# Substitutions in an antibody Fv against a Verticillium cupin

The target was a cupin type-1 domain-containing protein from Verticillium.

Target sequence: MEPAPTPPPSADAQHYPKHFPNMLKSYRPSDHDAFRRVLWTGLHSQLTTITVPEGGNMVEDIQSADQTITITTGSALAQVGSRNSPRQQALRAGDMLTVPAGAPCELVNTGPMPLGVLLVTSW

Starting heavy chain (HC) and light chain (LC), each numbered sequentially: VH: QVQLVQSGAEVKKPGSSVKVSCKASGGSFRNSVVHWVRQAPGQGLEWMGGIYVIYGTPDYNQRFKGRVTITADESTSTAYMELSSLRSEDTAVYYCARGGGFGGPSYGLEYWGQGTLVTVSS VL: DIVMTQTPLSLSVTPGQPASISCRSSQSLTVNDDASLLHWYLQKPGQSPQLLIYFASRRLSGVPDRFSGSGSGTDFTLKISRVEAEDVGVYYCMQRPGLLLTFGQGTKLEIK

Predicted complex (target, then binder):
């Protein structure tokens, strides 16, 4: 006789699929919302939206986990790597940037509108 | 709404050191960059170094050859600049300047302290 | 090292007349979408520097609209359409290529 099925993990709702339809087209950052919102946390990853207002920037903690940055709207300048000679990478909507664990990263909103960012943190 | 308040003027002898404080209020100190800029009498602005507060590691203008130490204390929202082996040419007004966090145009150093006069004379 | 050159180093202007200040960089400061990492400051007598223009052309909130910035690549200009007595001071351009900040030499503006 097979053991009784275990109940779904009640504390781990993130183990179930969550659908975010049309995020690249439907996400509309507000110029009044400099914010970070976690959309979903799985066992090994987290999906976050970030809005950076015009003229603003985002500096993240140095992470022990890899990050994948996707620009949904607007334009950004990424400054990554060593503090003495950081690499600068211009990014626009549709571009992705990977940031390895332990690397510093600053995103500067270089565009005239709010910057929209999708961030996946993987550990 | 961000304010930067610096410690008071100091008179120092050659060979000694000085530590200038810069207390921030308003905005997110953790997500800011604090830079130190000095201005000798009748002269222009000279960058000394800066710190990304969240990383806790500073970068320096190499012209000072390791004489500058920049730190930040998140618990007091205060940045510090220490200049050692003082010389008469270090007589200047020392400014802290801050880029903001998420809250506005930060890359251009929107917020400046009132300045701290350091006089180095025997 | 990036060299920032301002011209003129000094100018006297009759109140109500325009003024123009040039800043030239030894390397291009322009990034994508024509954003340039070039900023303008005014230091009024006895005061700390204050930001006027960021990203070459964007006026900080509260800065009068008689101030405008333009340029791209290596050549940048700050214009004051009608100089007022409160505009007296030293104007600096500044750039930030990564971690090193570099200021121009400054331009002293005086009223005739």
């Amino acid at each position: 006789m097979e053991p009784a099925p275990t109940p779904p993990p009640s504390a781990d709702a993130q183990h179930y699929p969550k659908h975010f339809p049309n995020m690249l087209k439907s996400y509309r950052p507000s110029d009044h919302d400099a914010f970070r919102r976690v959309l979903w946390t799985g066992l090994h990853s987290q999906l976050t939206t970030i809005t950076v207002p015009e003229g603003g920037n985002m500096v993240e903690d140095i992470q022990s986990a890899d990050q994948t940055i996707t620009i949904t709207t607007g334009s950004a300048l990424a400054q990554v790597g060593s503090r003495n000679s950081p690499r600068q990478q211009a990014l626009r909507a549709g571009d992705m940037l990977t940031v390895p664990a332990g690397a510093p990263c600053e995103l500067v909103n270089t565009g005239p509108m709010p910057l929209g960012v999708l961030l996946v943190t993987s550990w | 709404q961000v304010q930067l308040v610096q410690s008071g003027a100091e008179v120092k002898k050659p060979g000694s050191s000085v530590k200038v404080s810069c207390k921030a209020s308003g905005g997110s100190f953790r997500n800011s960059v604090v830079h130190w800029v000095r201005q000798a009498p009748g002269q222009g602005l000279e960058w000394m170094g800066g710190i990304y507060v969240i990383y806790g590691t500073p970068d320096y203008n190499q012209r000072f050859k390791g004489r500058v130490t920049i730190t930040a204390d998140e618990s007091t929202s205060t940045a510090y600049m220490e200049l050692s082996s003082l010389r008469s040419e270090d007589t200047a007004v020392y400014y802290c300047a801050r880029g903001g966090g998420f809250g506005g145009p930060s890359y251009g150093l929107e917020y400046w302290g009132q300045g701290t006069l350091v006089t180095v004379s025997s | 090292d990036i060299v920032m050159t301002q011209t003129p180093l000094s100018l006297s202007v009759t109140p109500g007349q325009p003024a123009s200040i040039s800043c030239r960089s030894s390397q291009s400061l322009t990034v994508n979408d024509d954003a340039s990492l070039l900023h303008w400051y005014l230091q009024k007598p006895g005061q700390s520097p204050q930001l006027l223009i960021y990203f070459a052309s964007r006026r900080l909130s509260g800065v009068p609209d008689r101030f405008s910035g333009s340029g791209s690549g290596t050549d940048f200009t700050l214009k004051i359409s009608r100089v007022e007595a409160e505009d007296v001071g030293v104007y600096y351009c500044m750039q930030r290529p990564g971690l090193l900040l570099t200021f121009g030499q400054g331009t002293k503006l005086e009223i005739k």

All structures and effects of substitutions were predicted by computation, not measured.

## HC p.Pro105Leu and LC p.Tyr54Leu

HC Pro105 in CDR-H3 rested against target Gly55, while the framework residue LC Tyr54 contacted and hydrogen-bonded to target Glu54. Changing both to leucine was predicted to impair binding, so the starting design remained the current lead. HC Leu105 only grazed target Gly55 through Asn57, and LC Leu54 met Gly55 instead of Glu54. Losing the tyrosine hydroxyl may have mattered, but the substitutions were not tested separately.

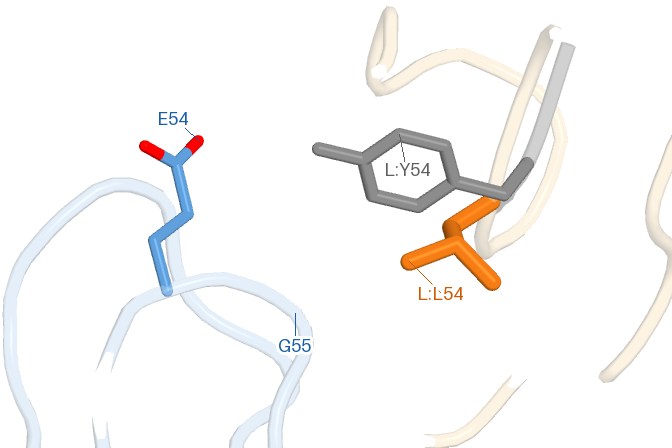
LC p.Tyr54Leu beside target Glu54 and Gly55, with the old side chain gray, the new one orange and target residues blue. Only one of the repeated predictions is pictured each time, with dashes for its possible hydrogen bonds; some don't hold up in repeat predictions, and the text doesn't count them.

## HC p.Gly100Asn

HC Gly100 in CDR-H3 brushed target Asn57. The asparagine variant scored level with the current lead and was set aside. Asn100 found no lasting partner, and a new backbone hydrogen bond between HC Gly104 and target Gly56 brought no evident benefit.

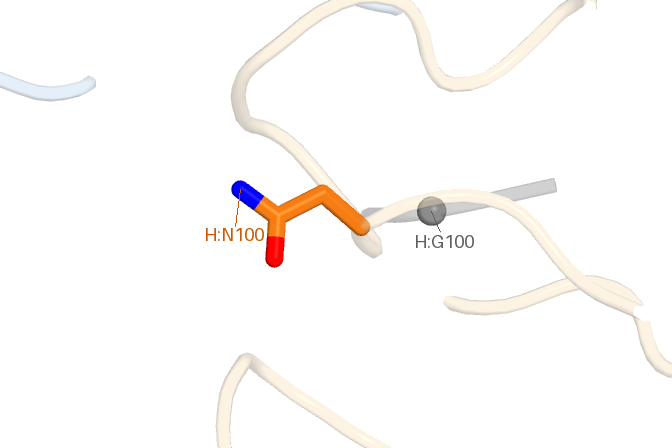
HC p.Gly100Asn, with no target residue near enough to draw.

## HC p.Tyr55Ile and LC p.Tyr54Asn

HC Tyr55 in CDR-H2 lay against target Val59, Ile62 and Pro104 and hydrogen-bonded to the Cys105 backbone; LC Tyr54 engaged target Glu54. With both replaced, the modelled interaction became far weaker, and the variant was dropped. It could not be placed reliably on the target. Removing two aromatic rings and their hydroxyls probably cost both packing and hydrogen bonds, though each substitution's share was unknown.

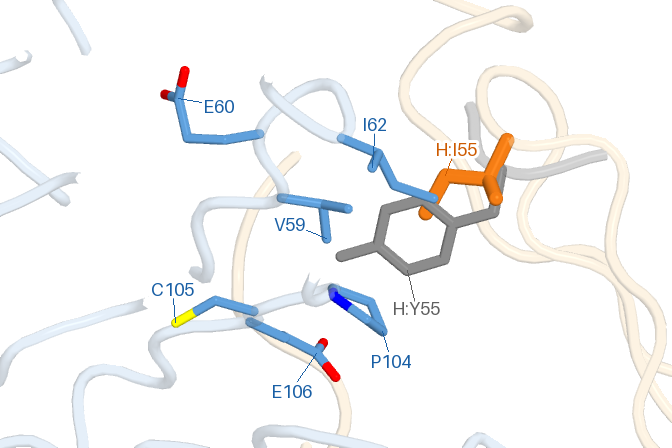
HC p.Tyr55Ile laid onto the earlier pose, near target Val59, Ile62, Pro104 and Cys105.

## HC p.Ile54Arg

HC Ile54 in CDR-H2 sat against target Val59, Glu60 and Asp61. Arginine left predicted binding essentially unchanged and was not kept. Despite the acidic patch, it made no persistent contact. Elsewhere, HC Ser106 gained contacts with target Gly55 and Gly56, perhaps compensating, while LC Asn32 left target Ala90.

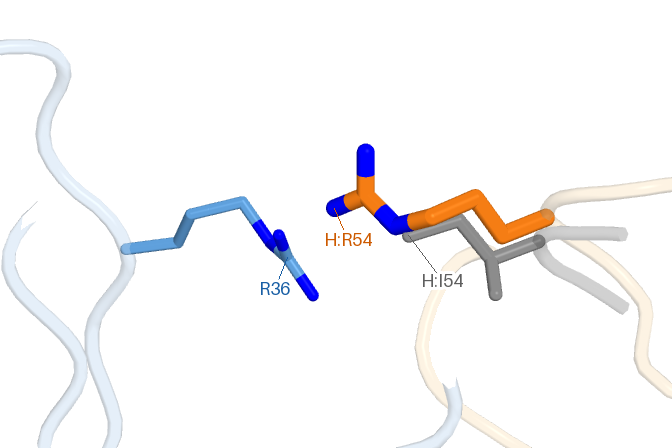
HC p.Ile54Arg near target Arg36, with the old binder laid onto the new pose.

## LC p.Asp33Asn

LC Asp33 in CDR-L1 hydrogen-bonded to target Ser75. Its neutral counterpart scored about the same, so aspartate stayed. Asn33 bonded to target Thr110 instead, and HC Phe102 reached target Ile50. One polar contact apparently served as well as another.

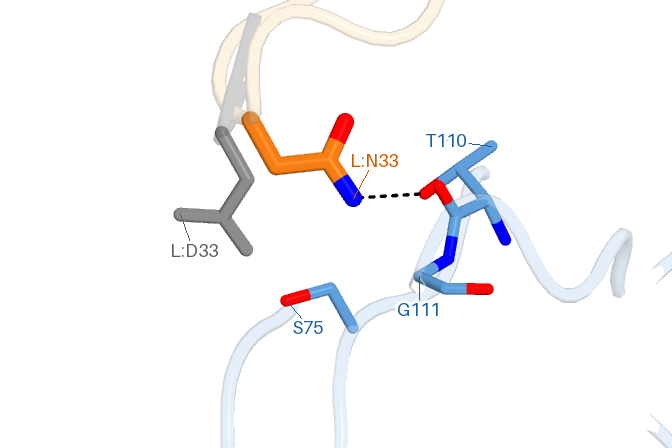
LC p.Asp33Asn with target Ser75, Thr110 and Gly111.

## LC p.Pro97Phe

LC Pro97 in CDR-L3 made only glancing contact with target Gln88. Phenylalanine was predicted to improve binding, and this variant became the current lead. The larger ring lay against Gln88, plausibly covering surface that proline could hardly reach. Target Gln79 also exchanged its hydrogen bond with HC Tyr107 for one with the LC Gly98 backbone.

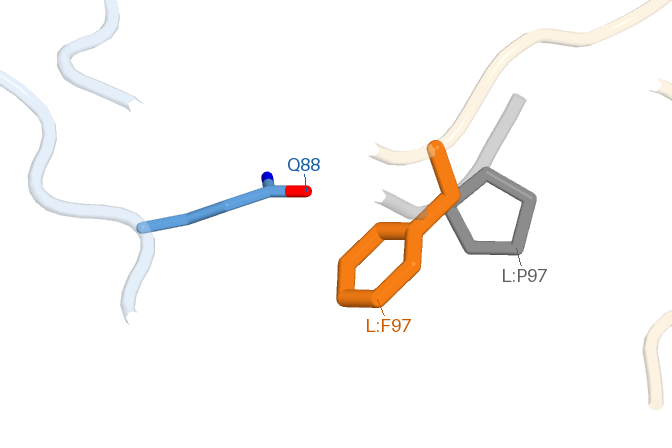
LC p.Pro97Phe beside target Gln88.

## LC p.Arg96Tyr

LC Arg96 in CDR-L3 formed a salt bridge with target Glu106. The tyrosine variant scored below the current lead and was discarded. Tyr96 had no stable partner, and the bond from LC Gly98 to target Gln79 disappeared. New contacts elsewhere, with target Asn57, Arg83 and Pro86, apparently could not make up for the lost charge pair.

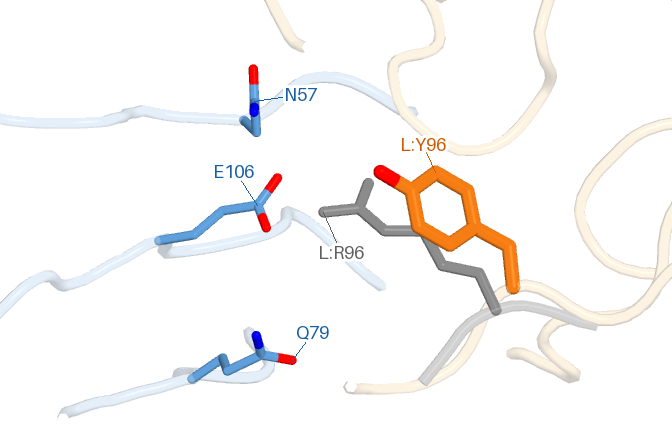
LC p.Arg96Tyr with target Asn57, Gln79 and Glu106.

## HC p.Phe102Trp and LC p.Arg96Asn

In the current lead, HC Phe102 in CDR-H3 touched target Ala34, and LC Arg96 paired with target Glu106. The double substitution was predicted to impair binding severely and was rejected. No dependable arrangement of the complex emerged. Asparagine could not supply the salt bridge, and tryptophan may have been too bulky, but neither effect was isolated.

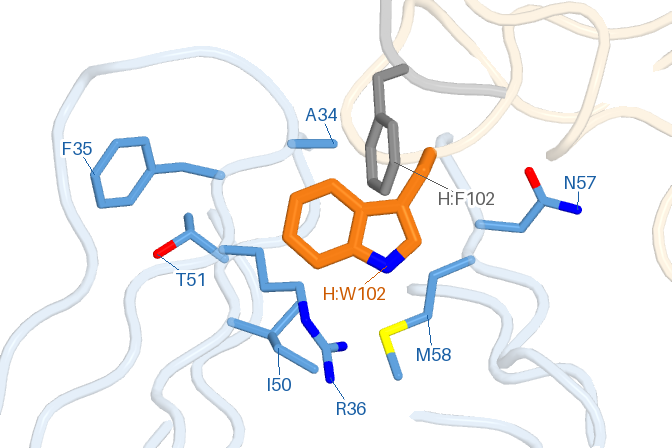
HC p.Phe102Trp laid onto the earlier pose, near target Ala34, Phe35, Ile50 and Met58.

## LC p.Gly98Phe

LC Gly98 in CDR-L3 held target Gln79 through a backbone hydrogen bond. With phenylalanine the modelled interaction grew stronger, making this variant the current lead. Phe98 kept that bond and spread across target Gln79 through Arg83, Pro86 and Gln88, probably filling space that glycine had left empty. LC Phe97 and Leu100 also reached target Arg83, and HC Asn31 bonded to the target Val59 backbone.

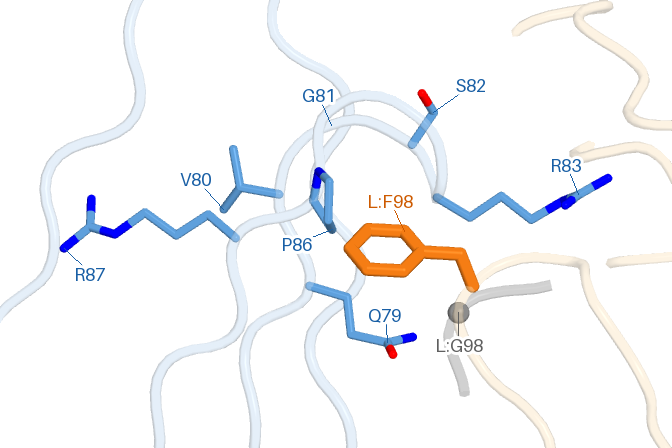
LC p.Gly98Phe with target Gln79 through Arg83, Pro86 and Arg87.

## HC p.Val34Ile

HC Val34 in CDR-H1 had no regular contact with the target. Isoleucine made no appreciable difference to predicted binding, and the current lead stood. Ile34 likewise lacked a target partner. Contacts gained elsewhere with target Glu60 and Gly55 may have balanced a lost salt bridge between LC Asp33 and target Arg92.

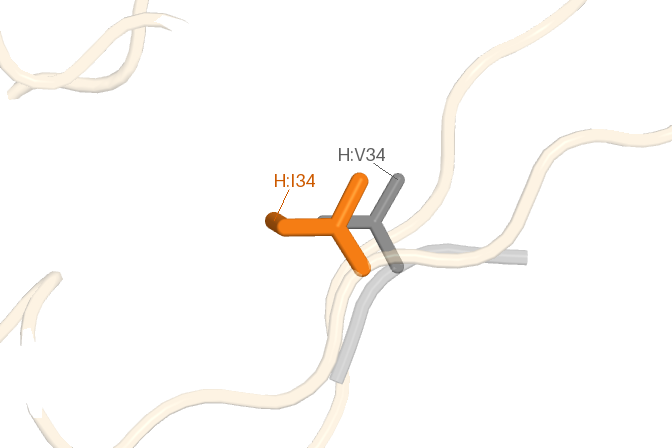
HC p.Val34Ile, with no target residue within drawing range.

## LC p.Arg96Gly

LC Arg96 still paired with target Glu106. Removing its side chain gave a variant that scored far below the current lead, so arginine was retained. Gly96 made no sustained contact, and HC contacts with target Val59 and Arg83 were lost. LC Phe97 reached target Leu77 and LC Phe98 reached Glu106, but a neutral ring was presumably a poor replacement for a complementary charge.

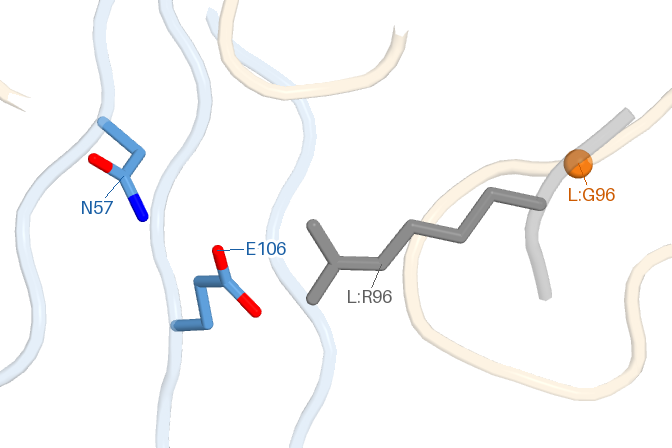
LC p.Arg96Gly with target Asn57 and Glu106.

## HC p.Ser106Pro

HC Ser106 in CDR-H3 shared a backbone hydrogen bond with target Gly55 and also bonded to Asn57. The modelled interaction was about as strong with proline, which was not adopted. Lacking a hydroxyl and a backbone NH, Pro106 merely skimmed target Gly55 and Gly56. The contacts did not explain why this cost so little.

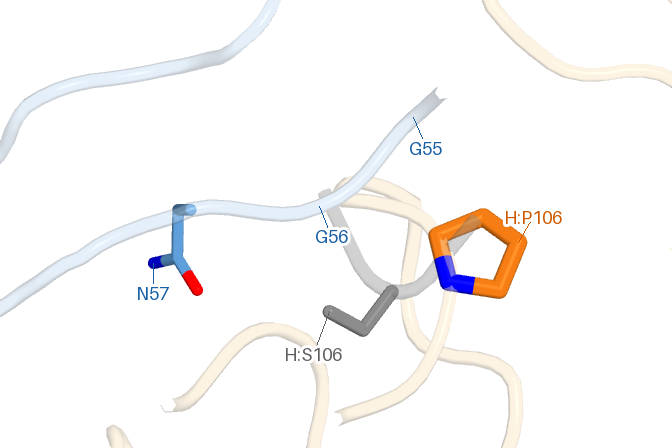
HC p.Ser106Pro with target Gly55, Gly56 and Asn57.

## LC p.Thr30Val

LC Thr30 in CDR-L1 did not consistently touch the target. The valine variant scored on a par with the current lead and was left behind. Similar in size and equally unengaged, valine probably mattered little, although some contacts shifted elsewhere, including loss of the salt bridge from LC Asp33 to target Arg92.

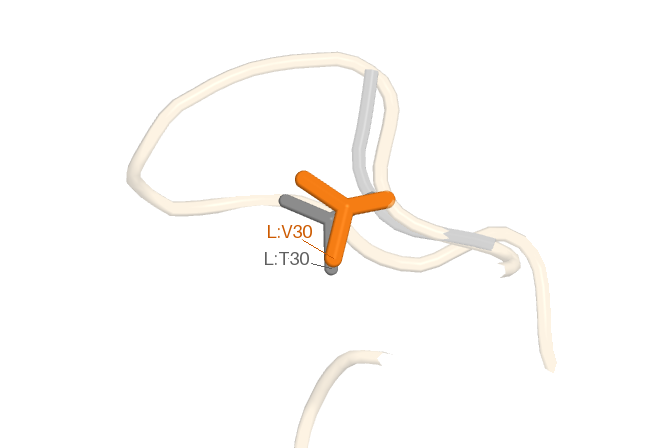
LC p.Thr30Val, with no target residue close enough to show.

## HC p.Asn31Arg and HC p.Val34Ile

In CDR-H1, HC Asn31 hydrogen-bonded to the target Val59 backbone, while HC Val34 had no target partner. Together the substitutions were predicted to improve binding, and both were kept. Arg31 preserved the bond, lay against Val59 and formed a salt bridge with target Glu60, despite approaching the like charge of target Arg36. HC Gly101 gained a backbone bond to target Asn57 and HC Phe102 met target Val52 and Pro53, while HC Tyr55 left Val59. Because Ile34 remained unengaged and had been neutral alone, arginine was the likelier cause, though cooperation was not excluded.

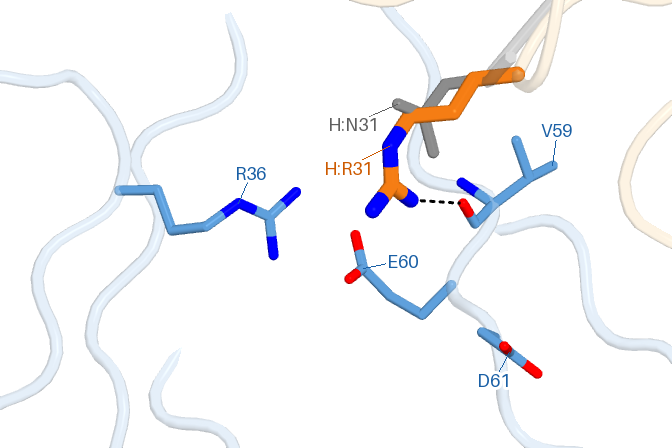
HC p.Asn31Arg with target Arg36, Val59, Glu60 and Asp61.

## The design with HC p.Asn31Arg, HC p.Val34Ile, LC p.Pro97Phe and LC p.Gly98Phe

The best design carried these four substitutions, scored far above the start and had a confidently predicted interface.

Final sequence: VH: QVQLVQSGAEVKKPGSSVKVSCKASGGSFRRSVIHWVRQAPGQGLEWMGGIYVIYGTPDYNQRFKGRVTITADESTSTAYMELSSLRSEDTAVYYCARGGGFGGPSYGLEYWGQGTLVTVSS VL: DIVMTQTPLSLSVTPGQPASISCRSSQSLTVNDDASLLHWYLQKPGQSPQLLIYFASRRLSGVPDRFSGSGSGTDFTLKISRVEAEDVGVYYCMQRFFLLLTFGQGTKLEIK

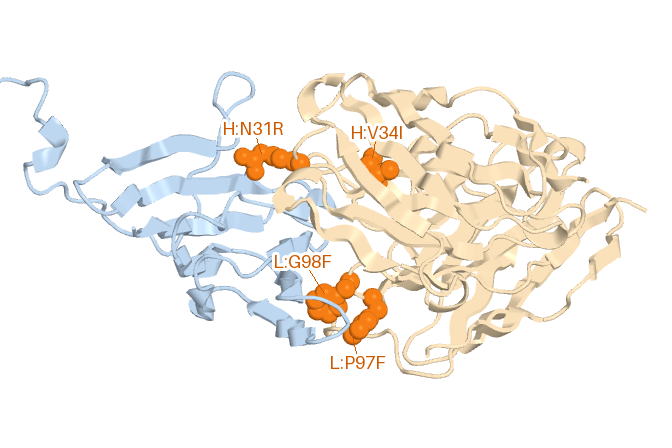
The final complex, with the target pale blue, the binder pale orange and side chains differing from the start as orange spheres.

The predictions favored positive side chains placed to pair with target acids: LC Arg96 with Glu106 and, probably, HC Arg31 with Glu60. HC Arg30 and LC Arg58, never varied, similarly paired with target Asp61 and Glu54. Proximity to acids was not enough, as arginine at HC 54 showed. Phenylalanines were favored at LC 97 and 98, covering the target surface around Gln79, Arg83, Pro86 and Gln88.

The predictions also supported keeping tyrosines, which can both pack and hydrogen-bond, at HC 55 and LC 54, and phenylalanine at HC 102, although that evidence came only from paired substitutions. Conservative changes away from the contact surface offered little alone. The changes most clearly to avoid were removing both tyrosines and replacing LC Arg96 with an uncharged residue.